Target, a DUF1492 domain-containing protein from Holdemanella (possibly a single domain of it): MSKTDYEEYVDVQVDALIKKLEMFKIYERKFKSLDGILKDLEVRKKEFSDPKSPSFEQRLDSKKNKDITNEVLVKFISKEKTLEDDKNLIFGKMREIETIIDLIPDDDIRLYMKRHYVNGESFEKLSGEKFCSRMKMYYAMKKELKKLIMGDLNK

Starting design, a 68-residue minibinder: SKEEVVAELIRAFIEEMRRNPDGVVVPGEEFLDFVRALREAEDPEEAREAAERFMERYRERVREDARL

Predicted starting complex, target first:
């Protein structure tokens, strides 16, 4: 393998890691959205099943309506499970990103990466604290990620 | 030559990874296993078959990552 191919592999993986870190806020929004949908579904499921609700009393009038009620409840439960599974998967992806940041060797860069990718502070604000340009901070981050990739290659 | 085919396959895999928009990482150990499998192949066809197995495994990972 040529030295140029090795360098290109490393650069590609650094860029892939950055794209993965950038997904944290997107996953966070999806997680909160799914959580809201699950809460709404729980309320609707409770209302549908409430013995004192007018619609529940109407559904008890015949055998046909009782069978339909059971079918709807099964669909509520199935939908809840799908949403819970999606929520858990997204949470796992968020934790993976946090684990990657926790592996960054430089304490200051690790903290700045956590503040930016997890907490959402802008590069403008963070770079101003160290009298760095945004480009210098980004370059420092890439160097740290490169250390992770190269450390993994050296094993 | 086999060496030329191996070099071409390495570049092809790197290029495919470069096109990935969603941050699927190929760990260093896996990439080194890929290179080793190509170098240990007896002929160019065996190298191409090995490369295809690694690249298809990567594509599956990309598809799973995109599911969300």
């Amino acid at each position: 393998m040529s030295k140029t191919d090795y360098e290109e592999y490393v650069d590609v993986q650094v860029d892939a890691l950055i794209k993965k870190l950038e997904m944290f806020k997107i996953y966070e929004r999806k997680f909160k959205s799914l959580d809201g949908i699950l809460k709404d579904l729980e309320v609707r499921k409770k209302e549908f099943s409430d013995p004192k609700s007018p619609s529940f009393e109407q559904r008890l009038d015949s055998k046909k309506n009782k069978d339909i009620t059971n079918e709807v409840l099964v669909k509520f439960i199935s939908k809840e499970k799908t949403l819970e599974d999606d929520k858990n998967l997204i949470f796992g992806k968020m934790r993976e990103i946090e684990t990657i940041i926790d592996l960054i060797p430089d304490d200051d860069i690790r903290l700045y990466m956590k503040r930016h990718y997890v907490n959402g502070e802008s590069f403008e604000k963070l770079s101003g604290e160290k009298f760095c340009s945004r480009m210098k901070m980004y370059y420092a981050m890439k160097k740290e990620l490169k250390k992770l990739i190269m450390g993994d290659l050296n094993k | 030559s086999k060496e030329e085919v191996v070099a071409e396959l390495i570049r092809a895999f790197i290029e495919e990874m470069r096109r990935n928009p969603d941050g699927v990482v190929v760990p260093g150990e896996e990439f080194l296993d890929f290179v080793r499998a190509l170098r240990e192949a007896e002929d160019p066809e065996e190298a191409r078959e090995a490369a295809e197995r690694f690249m298809e495994r990567y594509r599956e990972r990309v598809r799973e990552d995109a599911r969300l």

The site is largely helical. It includes target Met1 and the stretch from Asp5 to Lys20, a patch around Lys30, Leu89, Ile90 and Lys93, and the C-terminal region from Ile149 to Leu153. The binder meets it with three helices and adjoining loops. All structures and binding outcomes here are computational predictions, not experimental measurements. Each step is compared with the parent sequence, the best design up to that point. Edits always refer to the binder, and target residues are labelled as such.

In step 1, p.Ile14Gly, p.Arg18Asp and p.Asp65Phe likely make the binder much looser than the parent sequence. The variant cannot be placed reliably on the target. In the parent, Ile14 in the first helix rests against target Asp5, Glu8 and Tyr9, Arg18 pairs with target Glu8, and Asp65 in the third helix pairs with target Lys93. Glycine removes a side chain, Asp18 would face a like charge, and phenylalanine cannot form a salt bridge, so any of these could contribute.

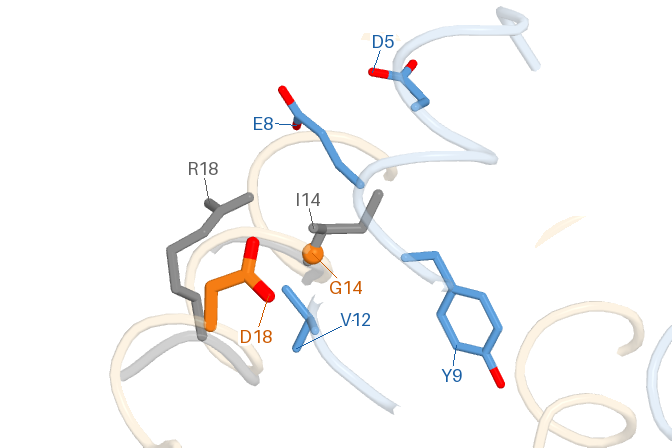
p.Ile14Gly and p.Arg18Asp overlaid on the parent's pose near target Asp5, Glu8, Tyr9 and Val12, with old side chains gray, new ones orange and target residues blue. These views use one predicted model apiece and draw its polar contacts as dashes; the text counts only contacts that most of the models share.

Following p.Ile14Tyr, p.Asn20Arg and p.Phe31Asp in step 2, the binder is predicted to bind far less tightly. Again no dependable pose emerges. Loop residue Asn20 has no stable contact to lose, whereas Phe31 in the second helix lies against target Met1 and Tyr9. A charge on that nonpolar surface, or a bulky ring at position 14, plausibly disrupts the fit.

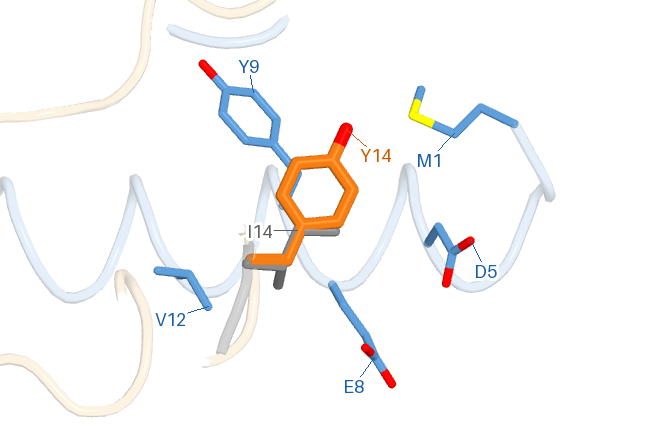
p.Ile14Tyr overlaid on the parent's pose near target Met1, Asp5, Glu8, Tyr9 and Val12.

Step 3 introduces p.Ile14Arg, p.Glu29Asp and p.Phe31Leu, after which predicted affinity is greatly reduced. The binding mode is uncertain. Glu29 only grazes target Asp152 in the parent, but Ile14 and Phe31 both adjoin target Tyr9. Arginine might be expected to suit the acidic neighbours of position 14, yet this combination shows no benefit. The starting design remains the parent.

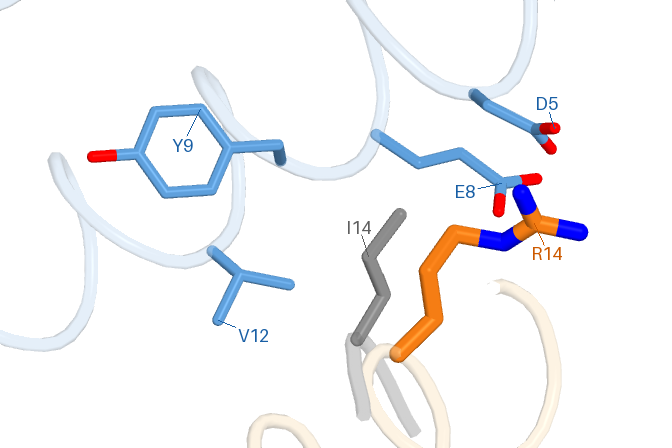
p.Ile14Arg overlaid on the parent's pose near target Asp5, Glu8, Tyr9 and Val12.

Step 4 sets p.Pro27Val, p.Gly28Pro and p.Leu68Val against the parent, and the predicted binding advantage goes to the variant. Pro27 has only marginal contacts, whereas Val27 hydrogen-bonds through the backbone to target Tyr9 and leans on target Leu153. Pro28, at the start of the second helix, trades glycine's backbone bonds with target Tyr9 and Asp152 for packing against target Ile149. Terminal Val68 keeps the backbone bond to target Lys30 and the contacts with target Leu89 and Ile90, but releases target Lys93. Elsewhere, Phe31 reaches target Tyr6. Better nonpolar packing and a stiffer helix entrance may explain the gain, though no edit can be credited alone. All three are carried forward.

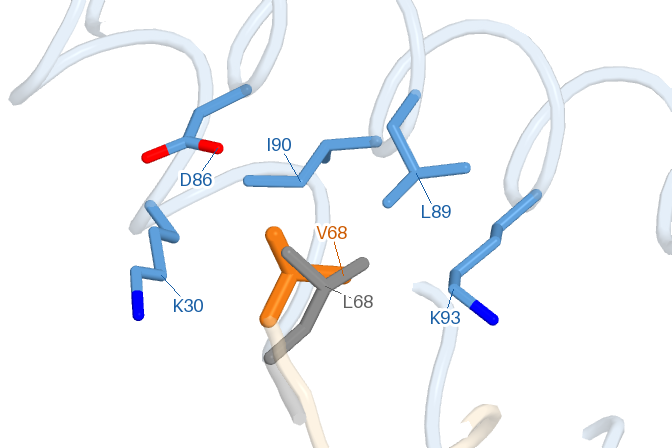
p.Leu68Val with target Lys30, Asp86, Leu89, Ile90 and Lys93.

In step 5, p.Arg18Asn likely yields a much looser binder. Arg18 forms a salt bridge with target Glu8 and lays its aliphatic stem against target Val12. The short, polar asparagine loses the former and scarcely reaches the latter. Either loss could matter, and new contacts elsewhere evidently do not compensate.

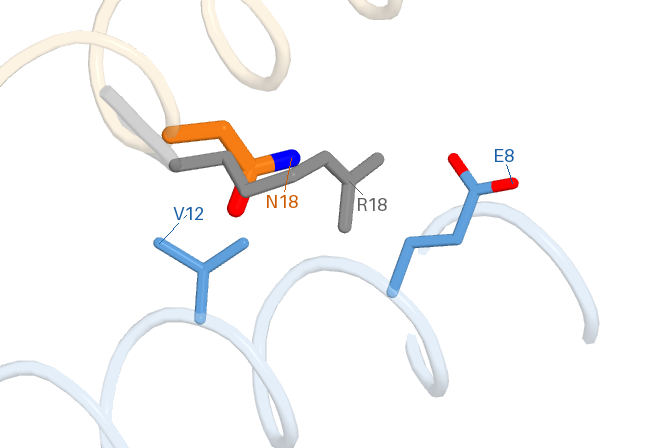
p.Arg18Asn with target Glu8 and Val12.

Following p.Asp65Asn in step 6, the binder is expected to bind about as tightly as the parent. The salt bridge to target Lys93 becomes a neutral hydrogen bond, and the backbone bond persists. A polar partner thus seems sufficient for this lysine. The parent keeps Asp65.

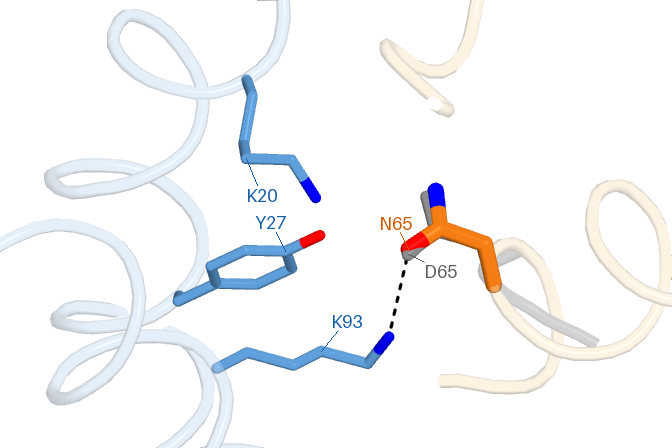
p.Asp65Asn with target Lys20, Tyr27 and Lys93.

After p.Glu29Ser in step 7, predicted affinity is improved. Glu29 holds a negative charge close to target Asp152, while Ser29 hydrogen-bonds to that residue through both side chain and backbone. Val27 and Pro28 also settle against target Asp152, and Val25 reaches target Leu153. Replacing repulsion with a small hydrogen-bond donor probably lets the whole segment sit closer. This variant becomes the parent.

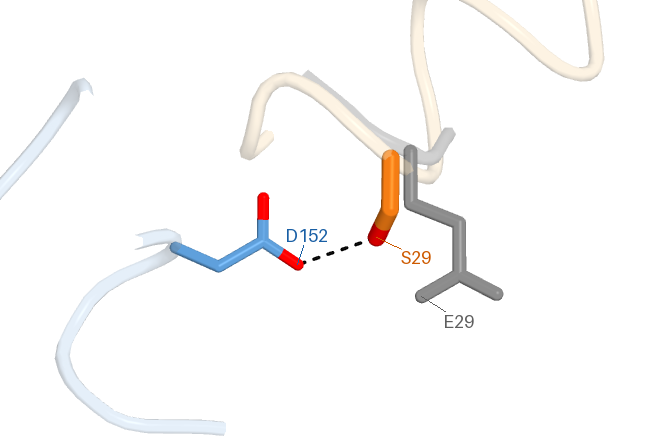
p.Glu29Ser with target Asp152.

Step 8 compares p.Met17Leu, p.Gly23Asp and p.Val25Leu with the parent, and the modelled advantage lies with the parent. Leucine at position 17 preserves methionine's contact with target Tyr9. Asp23, replacing a loop glycine with little contact, gains a salt bridge to target Lys20 and a hydrogen bond to target Tyr27. Leu25 still meets target Ala16 and Leu17 but loses target Leu153. The added polar bonds may not repay that loss or the removal of a flexible glycine.

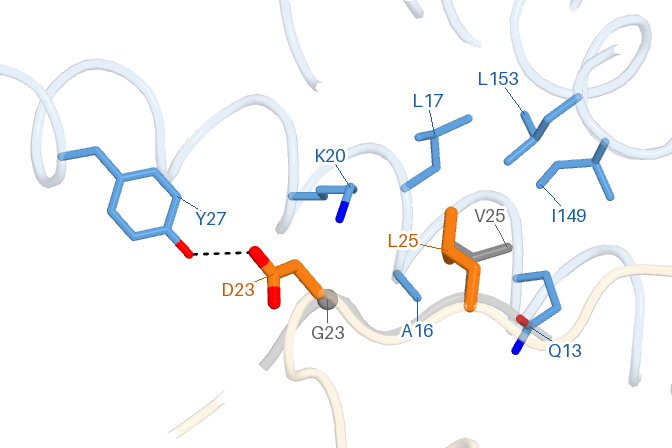
p.Val25Leu and p.Gly23Asp with target Gln13, Ala16, Leu17, Lys20, Tyr27, Ile149 and Leu153.

In step 9, p.Arg18Leu likely leaves the binder neither tighter nor looser. Leucine gives up the salt bridge to target Glu8 but still covers target Val12, while Met17 moves from target Tyr9 to target Val12 and Gln13. Together with the asparagine result, this suggests that nonpolar contact matters more than charge at position 18. Arg18 stays in the parent.

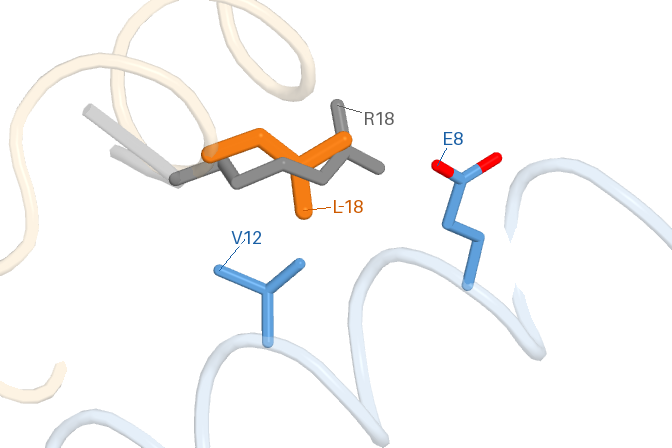
p.Arg18Leu with target Glu8 and Val12.

Following p.Met17Ile, p.Leu32Phe and p.Arg67His in step 10, the binder is predicted to bind less tightly. Ile17 meets target Val12 instead of Tyr9, and His67 loses arginine's faint contacts near target Leu89. Phe32 presses on target Met1 and Tyr6, which leucine only brushes, but Phe31 loses target Tyr6 and Val35 loses target Met1. The new ring may therefore displace its neighbours. Val25 also parts from target Leu153.

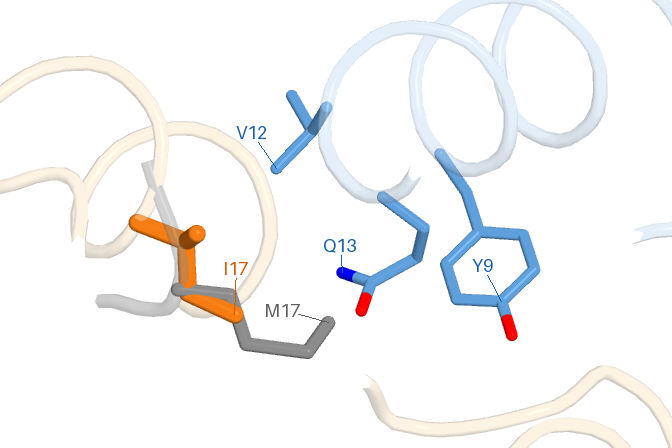
p.Met17Ile with target Tyr9, Val12 and Gln13.

Step 11 combines p.Leu32Val, p.Asp65Tyr and p.Arg67Asn, and computed affinity is sharply reduced. Val32 and Asn67 make no lasting contact, although their predecessors make little. Tyr65 forfeits both bonds to target Lys93 and only skims the surface, perhaps because it is too large for the place that aspartate and asparagine fill. Ile10 also loses target Met1, and Val25 loses target Leu153.

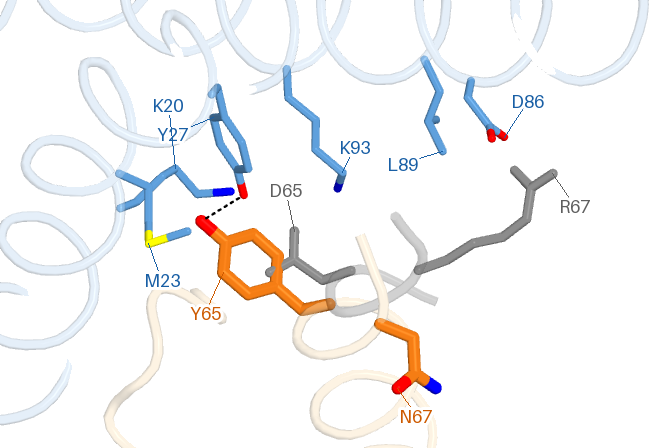
p.Asp65Tyr and p.Arg67Asn with target Lys20, Met23, Tyr27, Asp86, Leu89 and Lys93.

In step 12, p.Pro21Glu versus the parent is a predicted tie. Either loop residue merely brushes target Lys19, and no salt bridge forms. An opposite charge nearby apparently adds little unless the side chains engage. The edit is not retained.

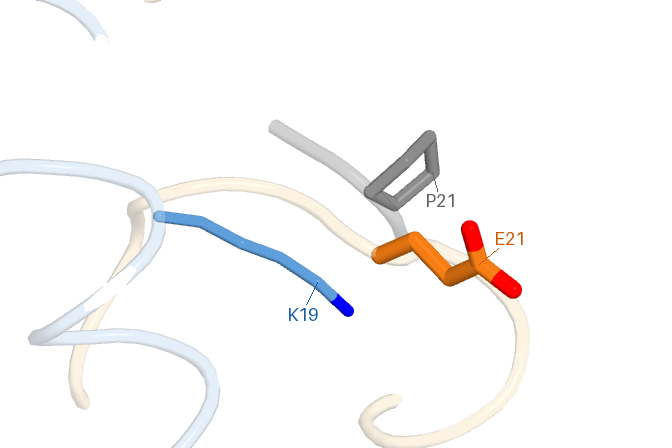
p.Pro21Glu with target Lys19.

In step 13, p.Phe31Trp, p.Leu32Val and p.Asp65Asn likely make the binder looser. Trp31 keeps target Tyr6 and Tyr9 but exchanges target Met1 for Asp5, and Val32 meets target Leu153. The pose shifts, pulling Val25 off target Ala16, Leu17 and Leu153. Asn65 still bonds to target Lys93 and has little effect alone, so suspicion falls on the second helix, where the larger ring may force the shift.

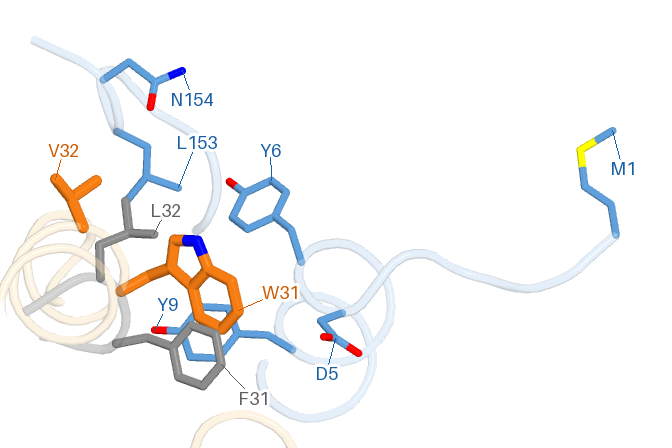
p.Phe31Trp and p.Leu32Val with target Met1, Asp5, Tyr6, Tyr9, Leu153 and Asn154.

Following p.Met17Ile, p.Arg18Val and p.Glu64Ala in step 14, the binder is expected to bind much less tightly. Its position on the target cannot be established. Glu64 is only peripheral to target Lys93 in the parent. The other edits put short, β-branched residues side by side in the first helix, which could destabilize it or withdraw contact from target Glu8, Tyr9 and Val12.

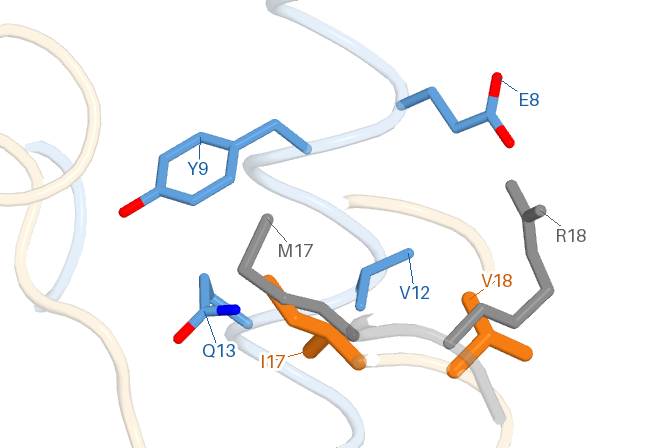
p.Arg18Val and p.Met17Ile with target Glu8, Tyr9, Val12 and Gln13.

After p.Arg11Lys in step 15, predicted affinity is essentially unchanged. Arg11 in the first helix forms a salt bridge with target Asp5, whereas lysine simply lies against it. That bridge appears dispensable, at least while the positive charge remains. The parent keeps arginine.

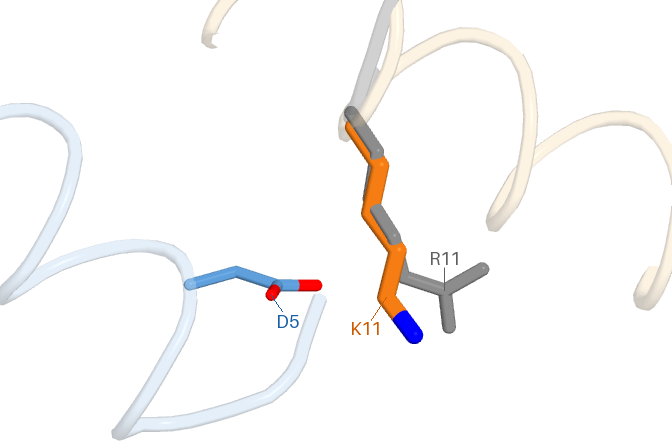
p.Arg11Lys with target Asp5.

Step 16 weighs p.Val24Lys, p.Pro28Val and p.Arg39His against the parent, which holds a large predicted advantage. Positions 24 and 39 are marginal before and after. Val28 retains proline's contacts with target Ile149 and Asp152 and adds target Tyr9, so local contacts do not explain the decline. Losing proline's backbone constraint may matter, since Ile10, Arg18 and Val25 separate from target Met1, Val12 and Leu153, respectively.

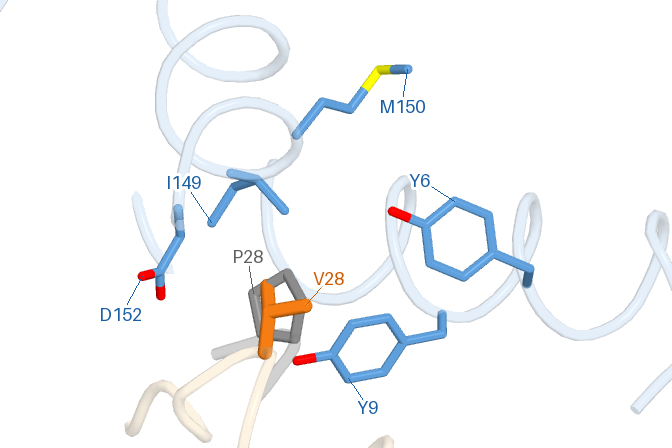
p.Pro28Val with target Tyr6, Tyr9, Ile149, Met150 and Asp152.

In step 17, p.Met17Val, p.Pro28Ser and p.Ser29Lys likely make the binder far looser. No trustworthy complex is obtained. The edits replace residues that contact target Tyr9, Ile149 and Asp152. Lysine complements target Asp152 in charge but may be too long to reproduce serine's close hydrogen bonding, although its effect cannot be separated from the others.

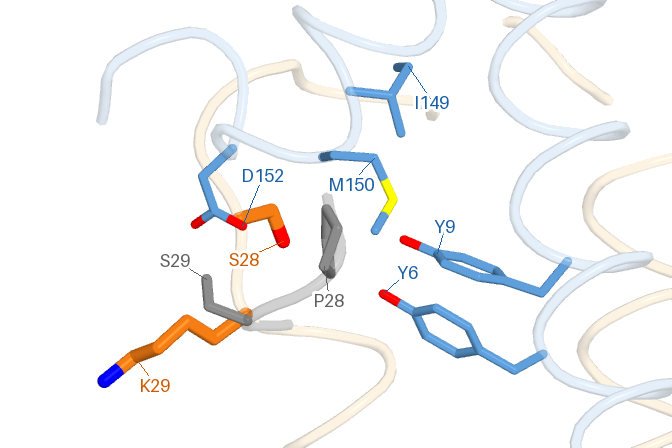
p.Pro28Ser and p.Ser29Lys overlaid on the parent's pose near target Tyr6, Tyr9, Ile149, Met150 and Asp152.

Following p.Val27Gln, p.Asp65Gly and p.Val68Leu in step 18, the binder is predicted to bind less tightly. Gln27 keeps the backbone bond to target Tyr9 and adds a hydrogen bond to the backbone of target Leu153, which Val25 no longer reaches. Gly65 abandons target Lys93, and Leu68 rests on that lysine instead of engaging target Lys30, Leu89 and Ile90. A loosened binder C-terminus probably outweighs the new bond.

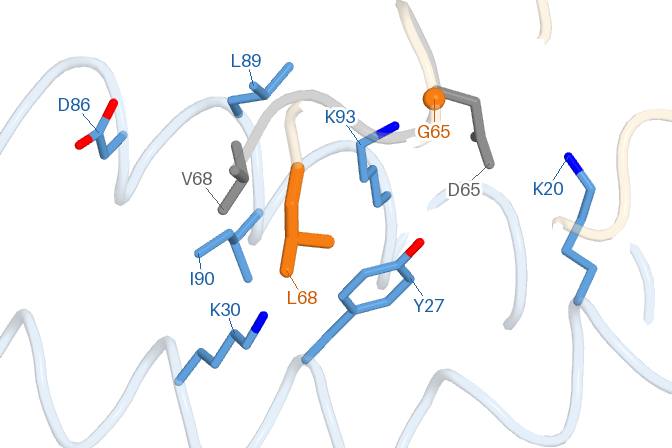
p.Val68Leu and p.Asp65Gly with target Lys20, Tyr27, Lys30, Asp86, Leu89, Ile90 and Lys93.

The best design overall is that of step 7, carrying p.Pro27Val, p.Gly28Pro, p.Glu29Ser and p.Leu68Val. Its interface is modelled with confidence, and it is predicted to bind better than the starting design.

Final sequence: SKEEVVAELIRAFIEEMRRNPDGVVVVPSEFLDFVRALREAEDPEEAREAAERFMERYRERVREDARV

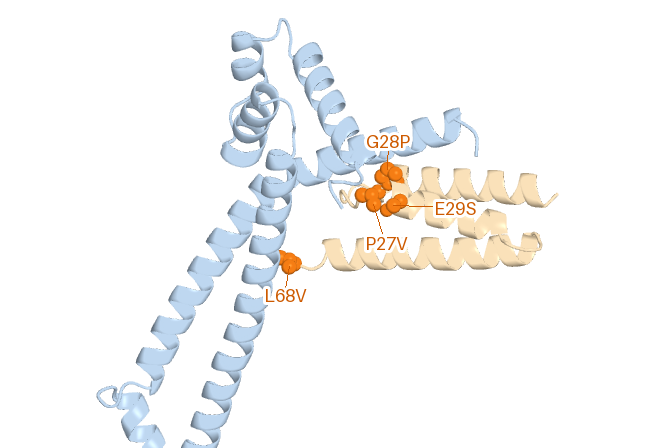
The final complex, with the target pale blue, the binder pale orange and side chains that differ from the start shown as orange spheres.

For this target, the predictions favor a nonpolar cluster of binder Ile14, Met17 and Phe31 around target Tyr9, reinforced by backbone bonds from Val26 and Val27. Every variant altering a member of that cluster fares worse, though always with accompanying edits. Position 18 appears to need enough nonpolar reach to cover target Val12, which arginine and leucine provide and asparagine does not.

At the target's C-terminal region, the models favor compact Val25 and Val27 against target Leu153, Pro28 against target Ile149, and a small hydrogen-bond donor such as Ser29 at target Asp152. Loss of the Val25 contact with target Leu153 recurs among the poorer variants. At the binder's own C-terminus, they favor aspartate or asparagine at position 65 for target Lys93, and Val68 beside target Leu89 and Ile90.

The predictions argue against glutamate facing target Asp152 and, less conclusively, against larger rings at positions 31 and 32 or an aromatic residue or glycine at position 65. Individual salt bridges appear replaceable and seem a poor reason to sacrifice close packing.